# Fitting a minibinder to a DUF3320 domain from Pseudomonas viridiflava

A tryptophan at the end of a helix was the landmark of this site on the DUF3320 domain-containing protein from Pseudomonas viridiflava. Nearby lay a helix mixing acidic and hydrophobic side chains, and a loop carrying arginines and serines. The binder was a 64-residue design with three helices. Every structure and binding effect described here was computed, and none was measured.

Target sequence: CVLIEIAVDVVRIEGPGHTDELVSHIRDAWGAKRAGSRIQDAVERAIDVAVRQNSVVRDGVWLAMAGAPVVPRDRSQVSSLTLRRAEYLPEAELAEAIVIVVARNFGANRDQVVERVARAIGIRAISASVRERVAAMVEHVVACGRLVDEEGLLKVRE

Starting binder: MSEEELKKLKEDIFKFYERLKESYKDTEYESRKKIFKQIDKHYKKMLKLAEEGKLPKEFIELMQ

All substitutions were made in the binder, and each round was compared with the running best, initially the starting design.

## Round 1: p.His42Ile

The binder's His42, in helix 2, rested against the target's Glu5 and Ile6. With isoleucine there, predicted affinity fell and the starting design stayed. The variant could not be placed reliably, but a purely hydrocarbon side chain may have been a poor neighbour for the glutamate.

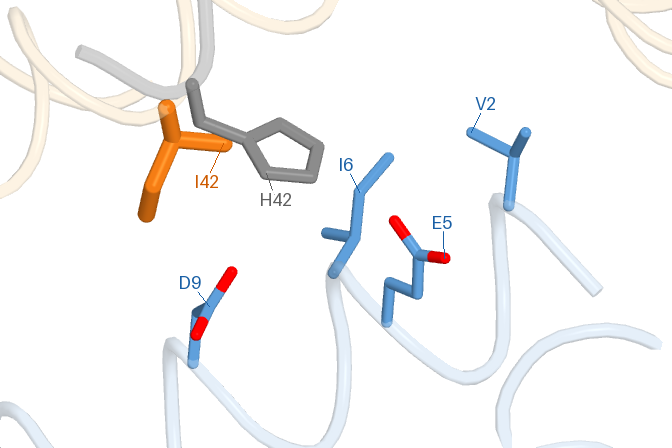
p.His42Ile near target Val2, Glu5, Ile6 and Asp9, with the old side chain gray, the new one orange and target residues blue. Each close-up shows one of several predicted models, with close polar atoms joined by dashes; the description keeps to bonds found in a majority of the models.

## Round 2: p.Phe16Tyr

In binder helix 1, Phe16 nestled against the target's Ile6, Ala29 and Trp30. Tyrosine brought a large predicted loss and was dropped. No dependable complex emerged; perhaps this hydrophobic patch offered neither room nor a partner for the hydroxyl.

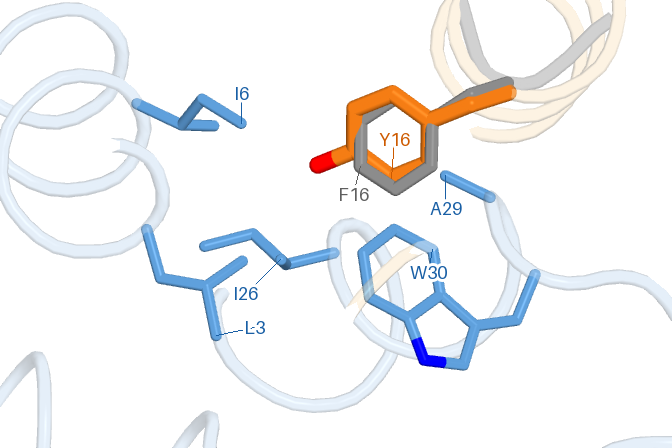
p.Phe16Tyr overlaid on the earlier pose, by target Leu3, Ile6, Ile26, Ala29 and Trp30.

## Round 3: p.Phe16Leu

Leucine next replaced the same ring beside the target's Ile6, Ala29 and Trp30. Predicted affinity fell sharply, leaving the binding mode uncertain. Hydrophobicity alone was apparently insufficient, and the patch may have needed phenylalanine's size and flatness.

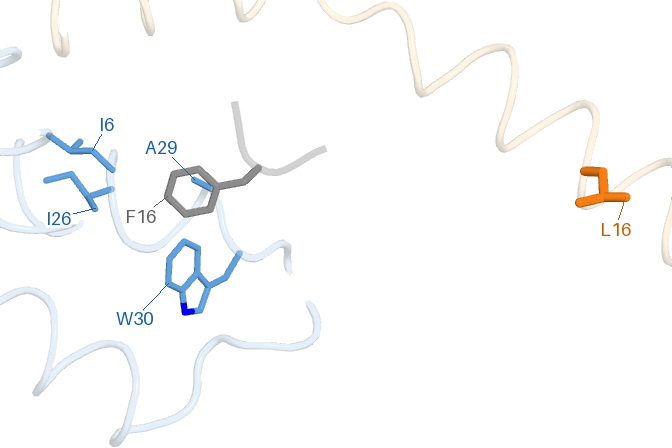
p.Phe16Leu overlaid on the earlier pose, by target Ile6, Ile26, Ala29 and Trp30.

## Round 4: p.Phe16Pro

Proline then took the place of Phe16 at that patch. This was expected to hurt badly, and Phe16 stayed. With no trustworthy pose, the likely explanation was general: proline removes the aromatic surface and disrupts a helix's backbone hydrogen bonding.

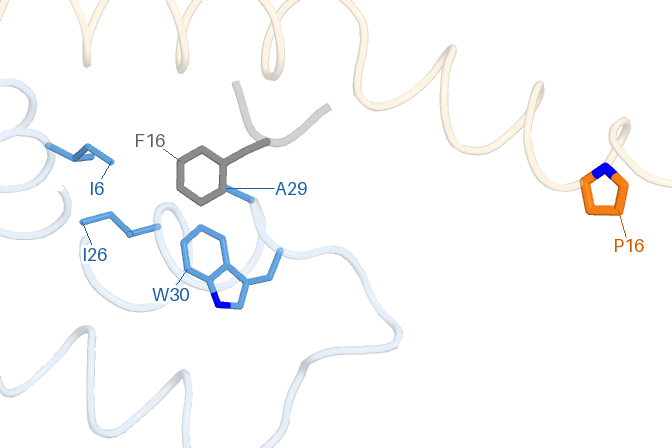
p.Phe16Pro overlaid on the earlier pose, by target Ile6, Ile26, Ala29 and Trp30.

## Round 5: p.Tyr29Pro

The binder's Tyr29, at the start of helix 2, lay against the target's Arg73, Arg75, Val78 and Leu83. Proline gave a predicted gain and became part of the running best.

Pro29 touched only the target's Gln77. Elsewhere, binder His42 gained a hydrogen bond to target Asp9, while binder Pro56 left target Val2. The contacts did not clearly explain the gain, though proline is often comfortable at a helix's beginning and may have steadied the preceding loop.

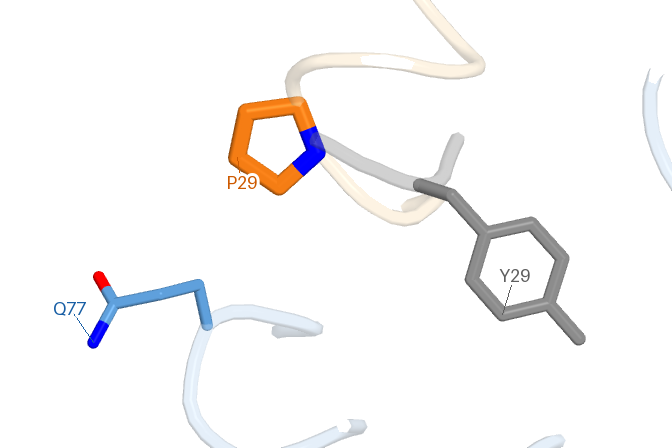
p.Tyr29Pro beside target Gln77, with the old binder overlaid on the new pose.

## Round 6: p.Asp26Asn + p.Thr27Ile

In the binder's first loop, Asp26 hydrogen-bonded to the target's Ser79 and touched Ser80, while Thr27 only grazed the target's Glu14, Val78 and Leu83. Predicted affinity rose, and both substitutions were carried forward.

Asn26 paired its backbone with those of both serines, and Ile27 settled against Leu83. Binder Ser31 gained a hydrogen bond to target Glu14, and binder Phe59 and Met63 reached target Trp30, although binder Leu62 lost its backbone bond to that tryptophan. A closer fit between the loops was a plausible cause, but neither substitution was tested alone.

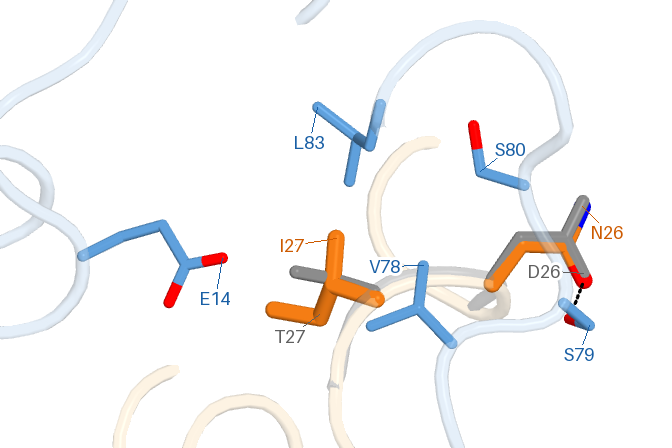
p.Asp26Asn + p.Thr27Ile by target Glu14, Val78, Ser79, Ser80 and Leu83.

## Round 7: p.His42Lys + p.Lys45Tyr

Binder His42 now touched the target's Glu5 and Ile6 and hydrogen-bonded to Asp9; binder Lys45 formed a salt bridge with Glu5. The pair was rejected after a steep predicted loss. No reliable pose resulted. Tyrosine could not preserve the salt bridge, and a new lysine one turn away apparently did not compensate.

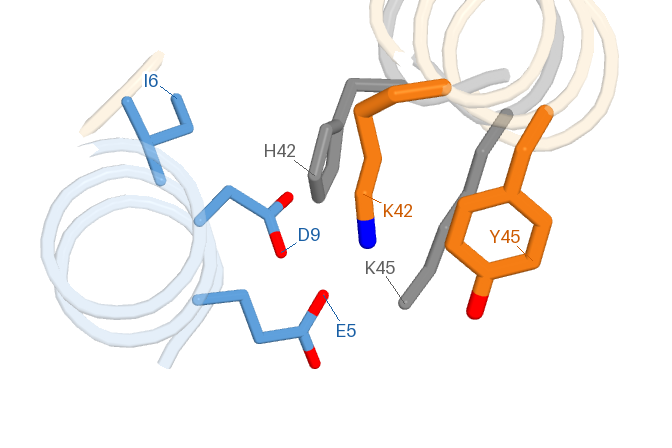
p.His42Lys + p.Lys45Tyr by target Glu5, Ile6 and Asp9.

## Round 8: p.Ile35Pro + p.Met46His

Along binder helix 2, Ile35 met the target's Ile13 and Met46 met its Val2. These substitutions were expected to hurt severely and were discarded. The complex was too uncertain to read, but a proline inside the helix or a polar ring against valine could each have contributed.

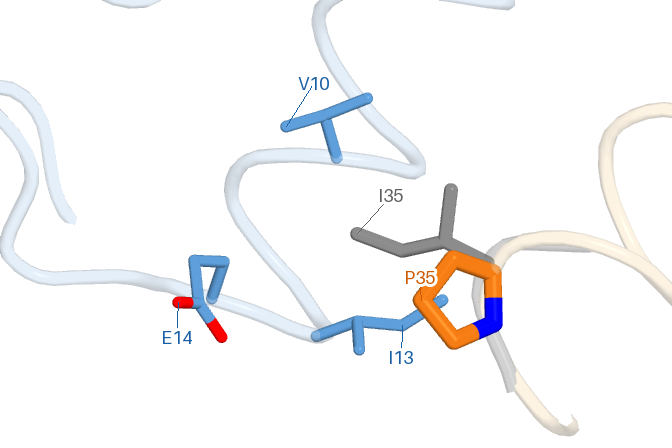
p.Ile35Pro overlaid on the earlier pose, by target Val10, Ile13 and Glu14.

## Round 9: p.His42Ile

Isoleucine was tried again at binder His42, which since round 1 had added the target's Asp9 to its contacts with Glu5 and Ile6. This time the predicted loss was large, and His42 remained. Again no placement was credible. Isoleucine cannot hydrogen-bond through its side chain, which may have explained the greater cost.

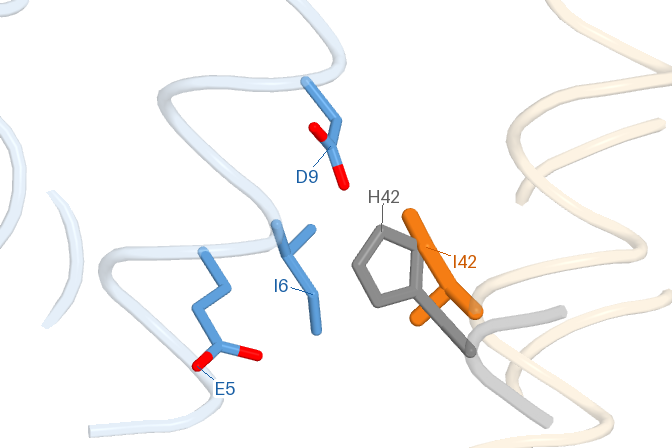
p.His42Ile by target Glu5, Ile6 and Asp9.

## Round 10: p.Ser23Gln

Ser23, late in binder helix 1, sat against the target's His25, with hydrogen bonds involving both backbone and side chain. Predicted affinity dropped steeply with glutamine, so serine stayed. The model gave no convincing arrangement; the longer side chain probably did not fit such close quarters.

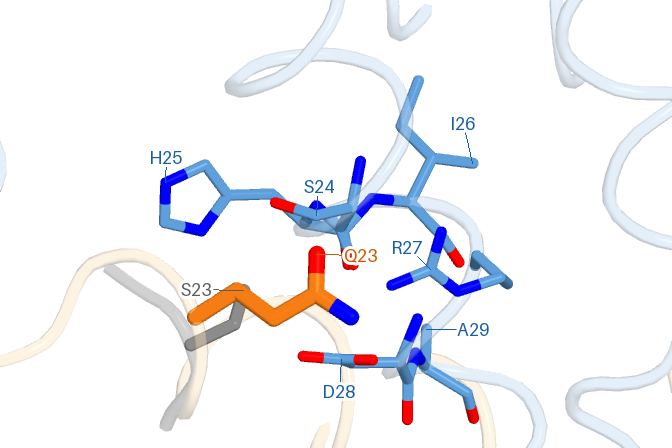
p.Ser23Gln overlaid on the earlier pose, by target Ser24, His25, Ile26, Arg27, Asp28 and Ala29.

## Round 11: p.Lys34Arg

Lys34 in binder helix 2 leaned on the target's Ile13. Arginine left predicted affinity essentially unchanged and was not adopted. It made the same contact, suggesting that either long aliphatic stem could serve.

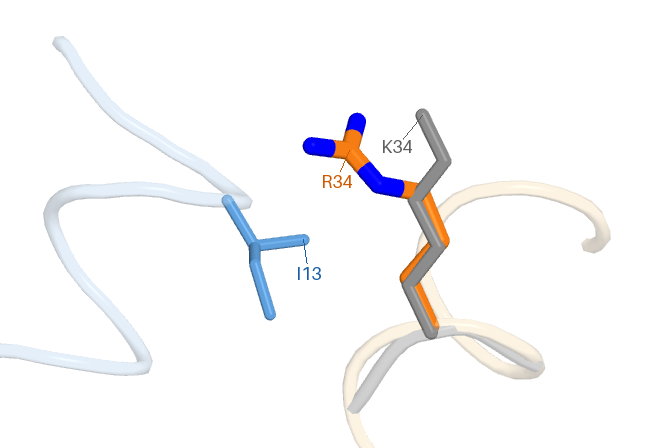
p.Lys34Arg beside target Ile13.

## Round 12: p.Ile35Asn + p.Gln38Arg

Binder Ile35 touched the target's Ile13, and binder Gln38 its Asp9. Together the substitutions produced a predicted loss, and the running best held.

Both contacts survived, but Arg38 also approached the target's Arg12, a like charge. Binder Tyr24 gained contacts with target Ile13 and Glu14, while binder Ser23 lost hydrogen bonds to target His25. Repulsion, or a polar amide against isoleucine, could have been responsible.

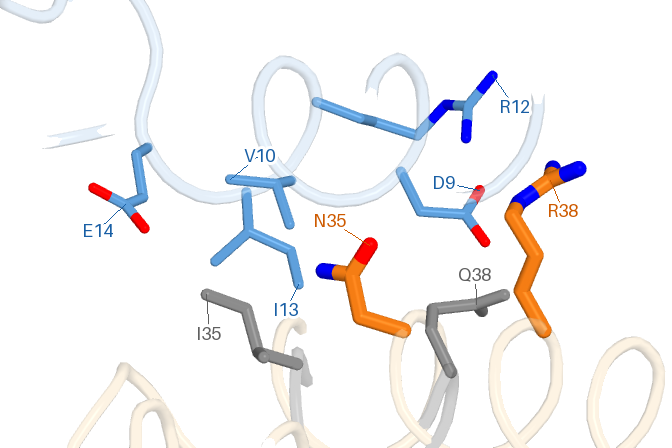
p.Ile35Asn + p.Gln38Arg by target Asp9, Val10, Arg12, Ile13 and Glu14.

## Round 13: p.Ser31Leu + p.His42Asn

In binder helix 2, Ser31 hydrogen-bonded to the target's Glu14, and His42 lay against its Glu5, Ile6 and Asp9. A large predicted loss ruled the pair out, and the pose was unresolved. Leucine could not keep serine's bond, and asparagine may have been too small to replace histidine.

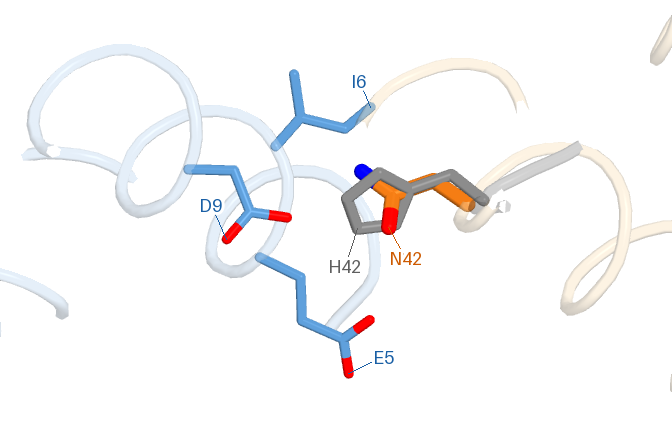
p.His42Asn overlaid on the earlier pose, by target Glu5, Ile6 and Asp9.

## Round 14: p.Gln38Ala + p.Leu62Ile

Binder Gln38 touched the target's Asp9, while Leu62, in binder helix 3, contacted the target's Trp30, Ile39 and Ala42. Predicted affinity was about level, and neither substitution was kept.

Ala38 still met Asp9, and Ile62 retained only Trp30. New contacts from binder Leu20 to target His25 and binder Ser23 to target Asp28 may have offset the lost ones.

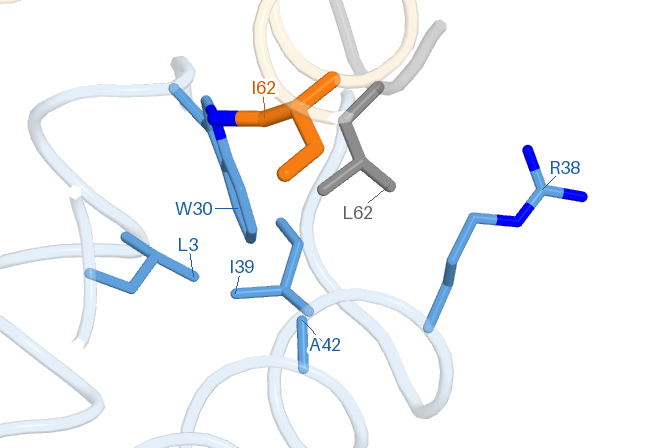
p.Leu62Ile by target Leu3, Trp30, Arg38, Ile39 and Ala42.

## Round 15: p.Ser23Asp + p.Met46Lys

Binder Ser23 hydrogen-bonded to the target's His25, and binder Met46 covered its Val2. Charging both positions was expected to hurt greatly, so the running best stood. Without a reliable structure the blame was unclear: aspartate may have crowded His25 or repelled the target's Asp28, and lysine may have suited valine poorly.

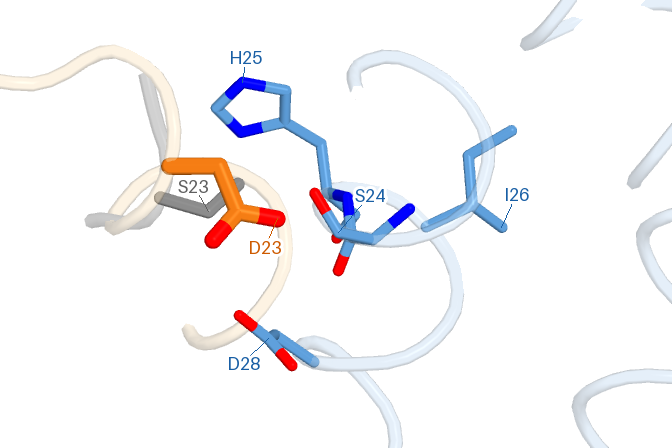
p.Ser23Asp overlaid on the earlier pose, by target Ser24, His25, Ile26 and Asp28.

## Round 16: p.Glu28Tyr + p.Gln64Glu

Glu28 in the binder's loop touched the target's Val78, and the terminal Gln64 just brushed the target's Arg34. The pair was expected to help and became the new running best.

Tyr28 spread across the target's Arg73, Arg75, Val78 and Leu83, the surface that binder Tyr29 once occupied, and hydrogen-bonded to Arg75. Glu64 only skimmed target Arg38. Binder Leu62 regained its backbone bond to target Trp30, while binder Phe16 lost touch with target Ile6. The contacts pointed toward tyrosine, whose ring suits arginines and hydrophobic residues alike, but the two substitutions arrived together.

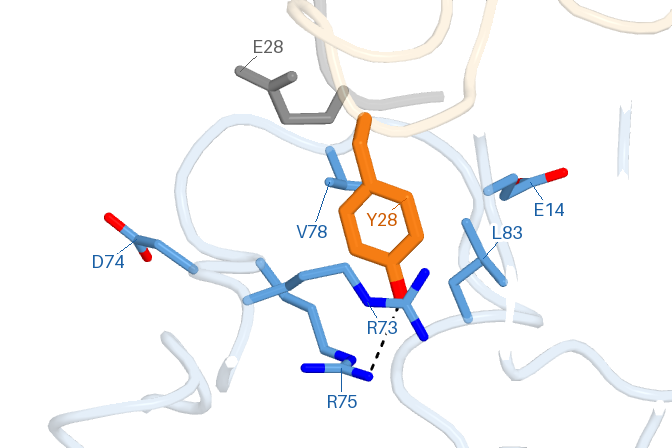
p.Glu28Tyr by target Glu14, Arg73, Asp74, Arg75, Val78 and Leu83.

## Round 17: p.Tyr28His

Histidine replaced binder Tyr28 against the target's Arg73, Arg75, Val78 and Leu83. Predicted affinity fell, and tyrosine stayed. His28 kept Arg73 and Val78 and hydrogen-bonded to target Glu14, but lost Arg75 and Leu83. The smaller ring seemingly could not span the patch, supporting a role for Tyr28 itself.

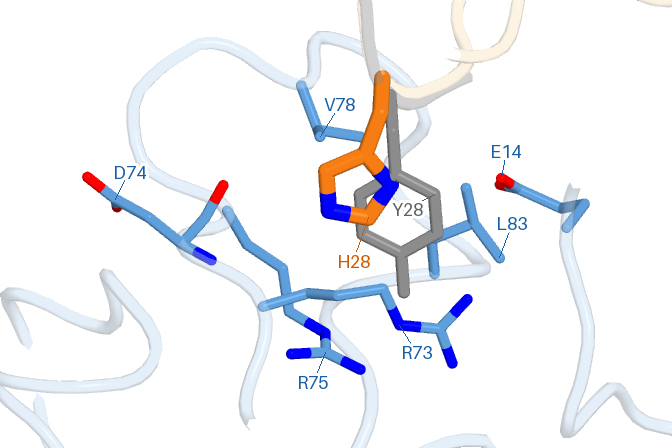
p.Tyr28His by target Glu14, Arg73, Asp74, Arg75, Val78 and Leu83.

## Round 18: p.Arg19Lys

Arg19 in binder helix 1 lay against the target's Ala29 and Trp30 and hydrogen-bonded to the Ala29 backbone. Lysine meant a predicted loss and was set aside. It touched Ala29 but lost the hydrogen bond and Trp30, so arginine's reach and flat guanidinium probably mattered beyond charge.

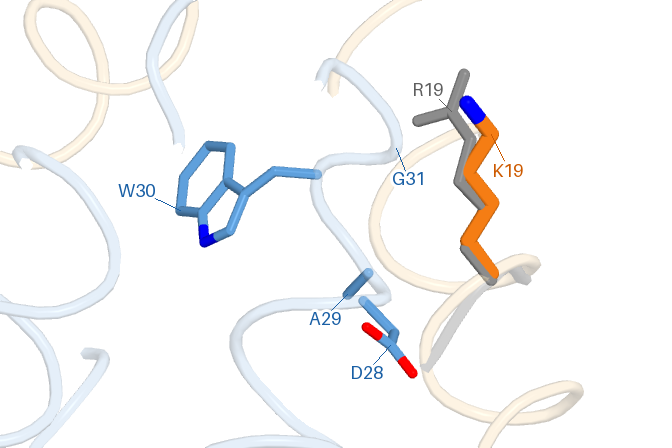
p.Arg19Lys by target Asp28, Ala29, Trp30 and Gly31.

## Round 19: p.Arg19Lys + p.Leu20Met

Lysine again replaced binder Arg19 beside the target's Ala29 and Trp30, now with methionine for binder Leu20, which touched the target's Ile6 and Ala29. Predicted affinity declined, and both were dropped. Met20 reproduced leucine's contacts, while Lys19 met target Ala29 and Gly31 without a hydrogen bond. The loss of arginine was again the likely cause.

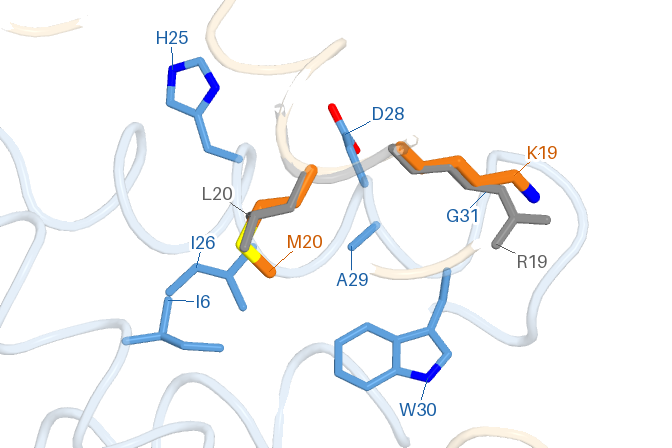
p.Arg19Lys + p.Leu20Met by target Ile6, His25, Ile26, Asp28, Ala29, Trp30 and Gly31.

## The overall best and what this target wanted

The best design came from round 16 and carried p.Asp26Asn + p.Thr27Ile + p.Glu28Tyr + p.Tyr29Pro + p.Gln64Glu. Its predicted affinity was far above the starting design's, and its interface was modelled with confidence.

Final binder: MSEEELKKLKEDIFKFYERLKESYKNIYPESRKKIFKQIDKHYKKMLKLAEEGKLPKEFIELME

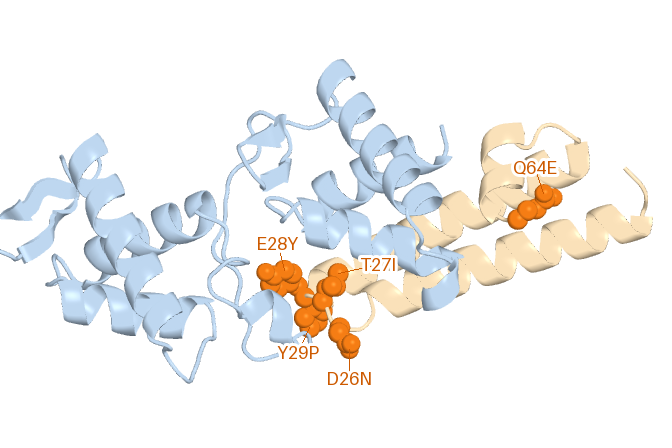
The final complex, with the target pale blue, the binder pale orange and side chains differing from the start as orange spheres.

Around the target's Ala29 and Trp30, the predictions favored the binder's Phe16 and Arg19, supported by hydrophobic residues at 20 and 62. The target's His25 was best met by the small binder Ser23. Opposite the target's Glu5 and Asp9, they favored binder His42, with Lys45 supplying a salt bridge. Hydrophobic binder residues at 35 and 46 covered target Ile13 and Val2, although these, like Lys45, were changed only in pairs.

Every predicted gain involved binder positions 26 to 29, facing the target's loop. The favored combination was Asn26 along the serines, Ile27 against Leu83, a broad Tyr28 across the arginines and Pro29 starting the helix.

The predictions argued against proline inside the binder's helices, larger side chains at 23, even conservative substitutions at 16 and 19, and, more tentatively, a positive charge near the target's Arg12.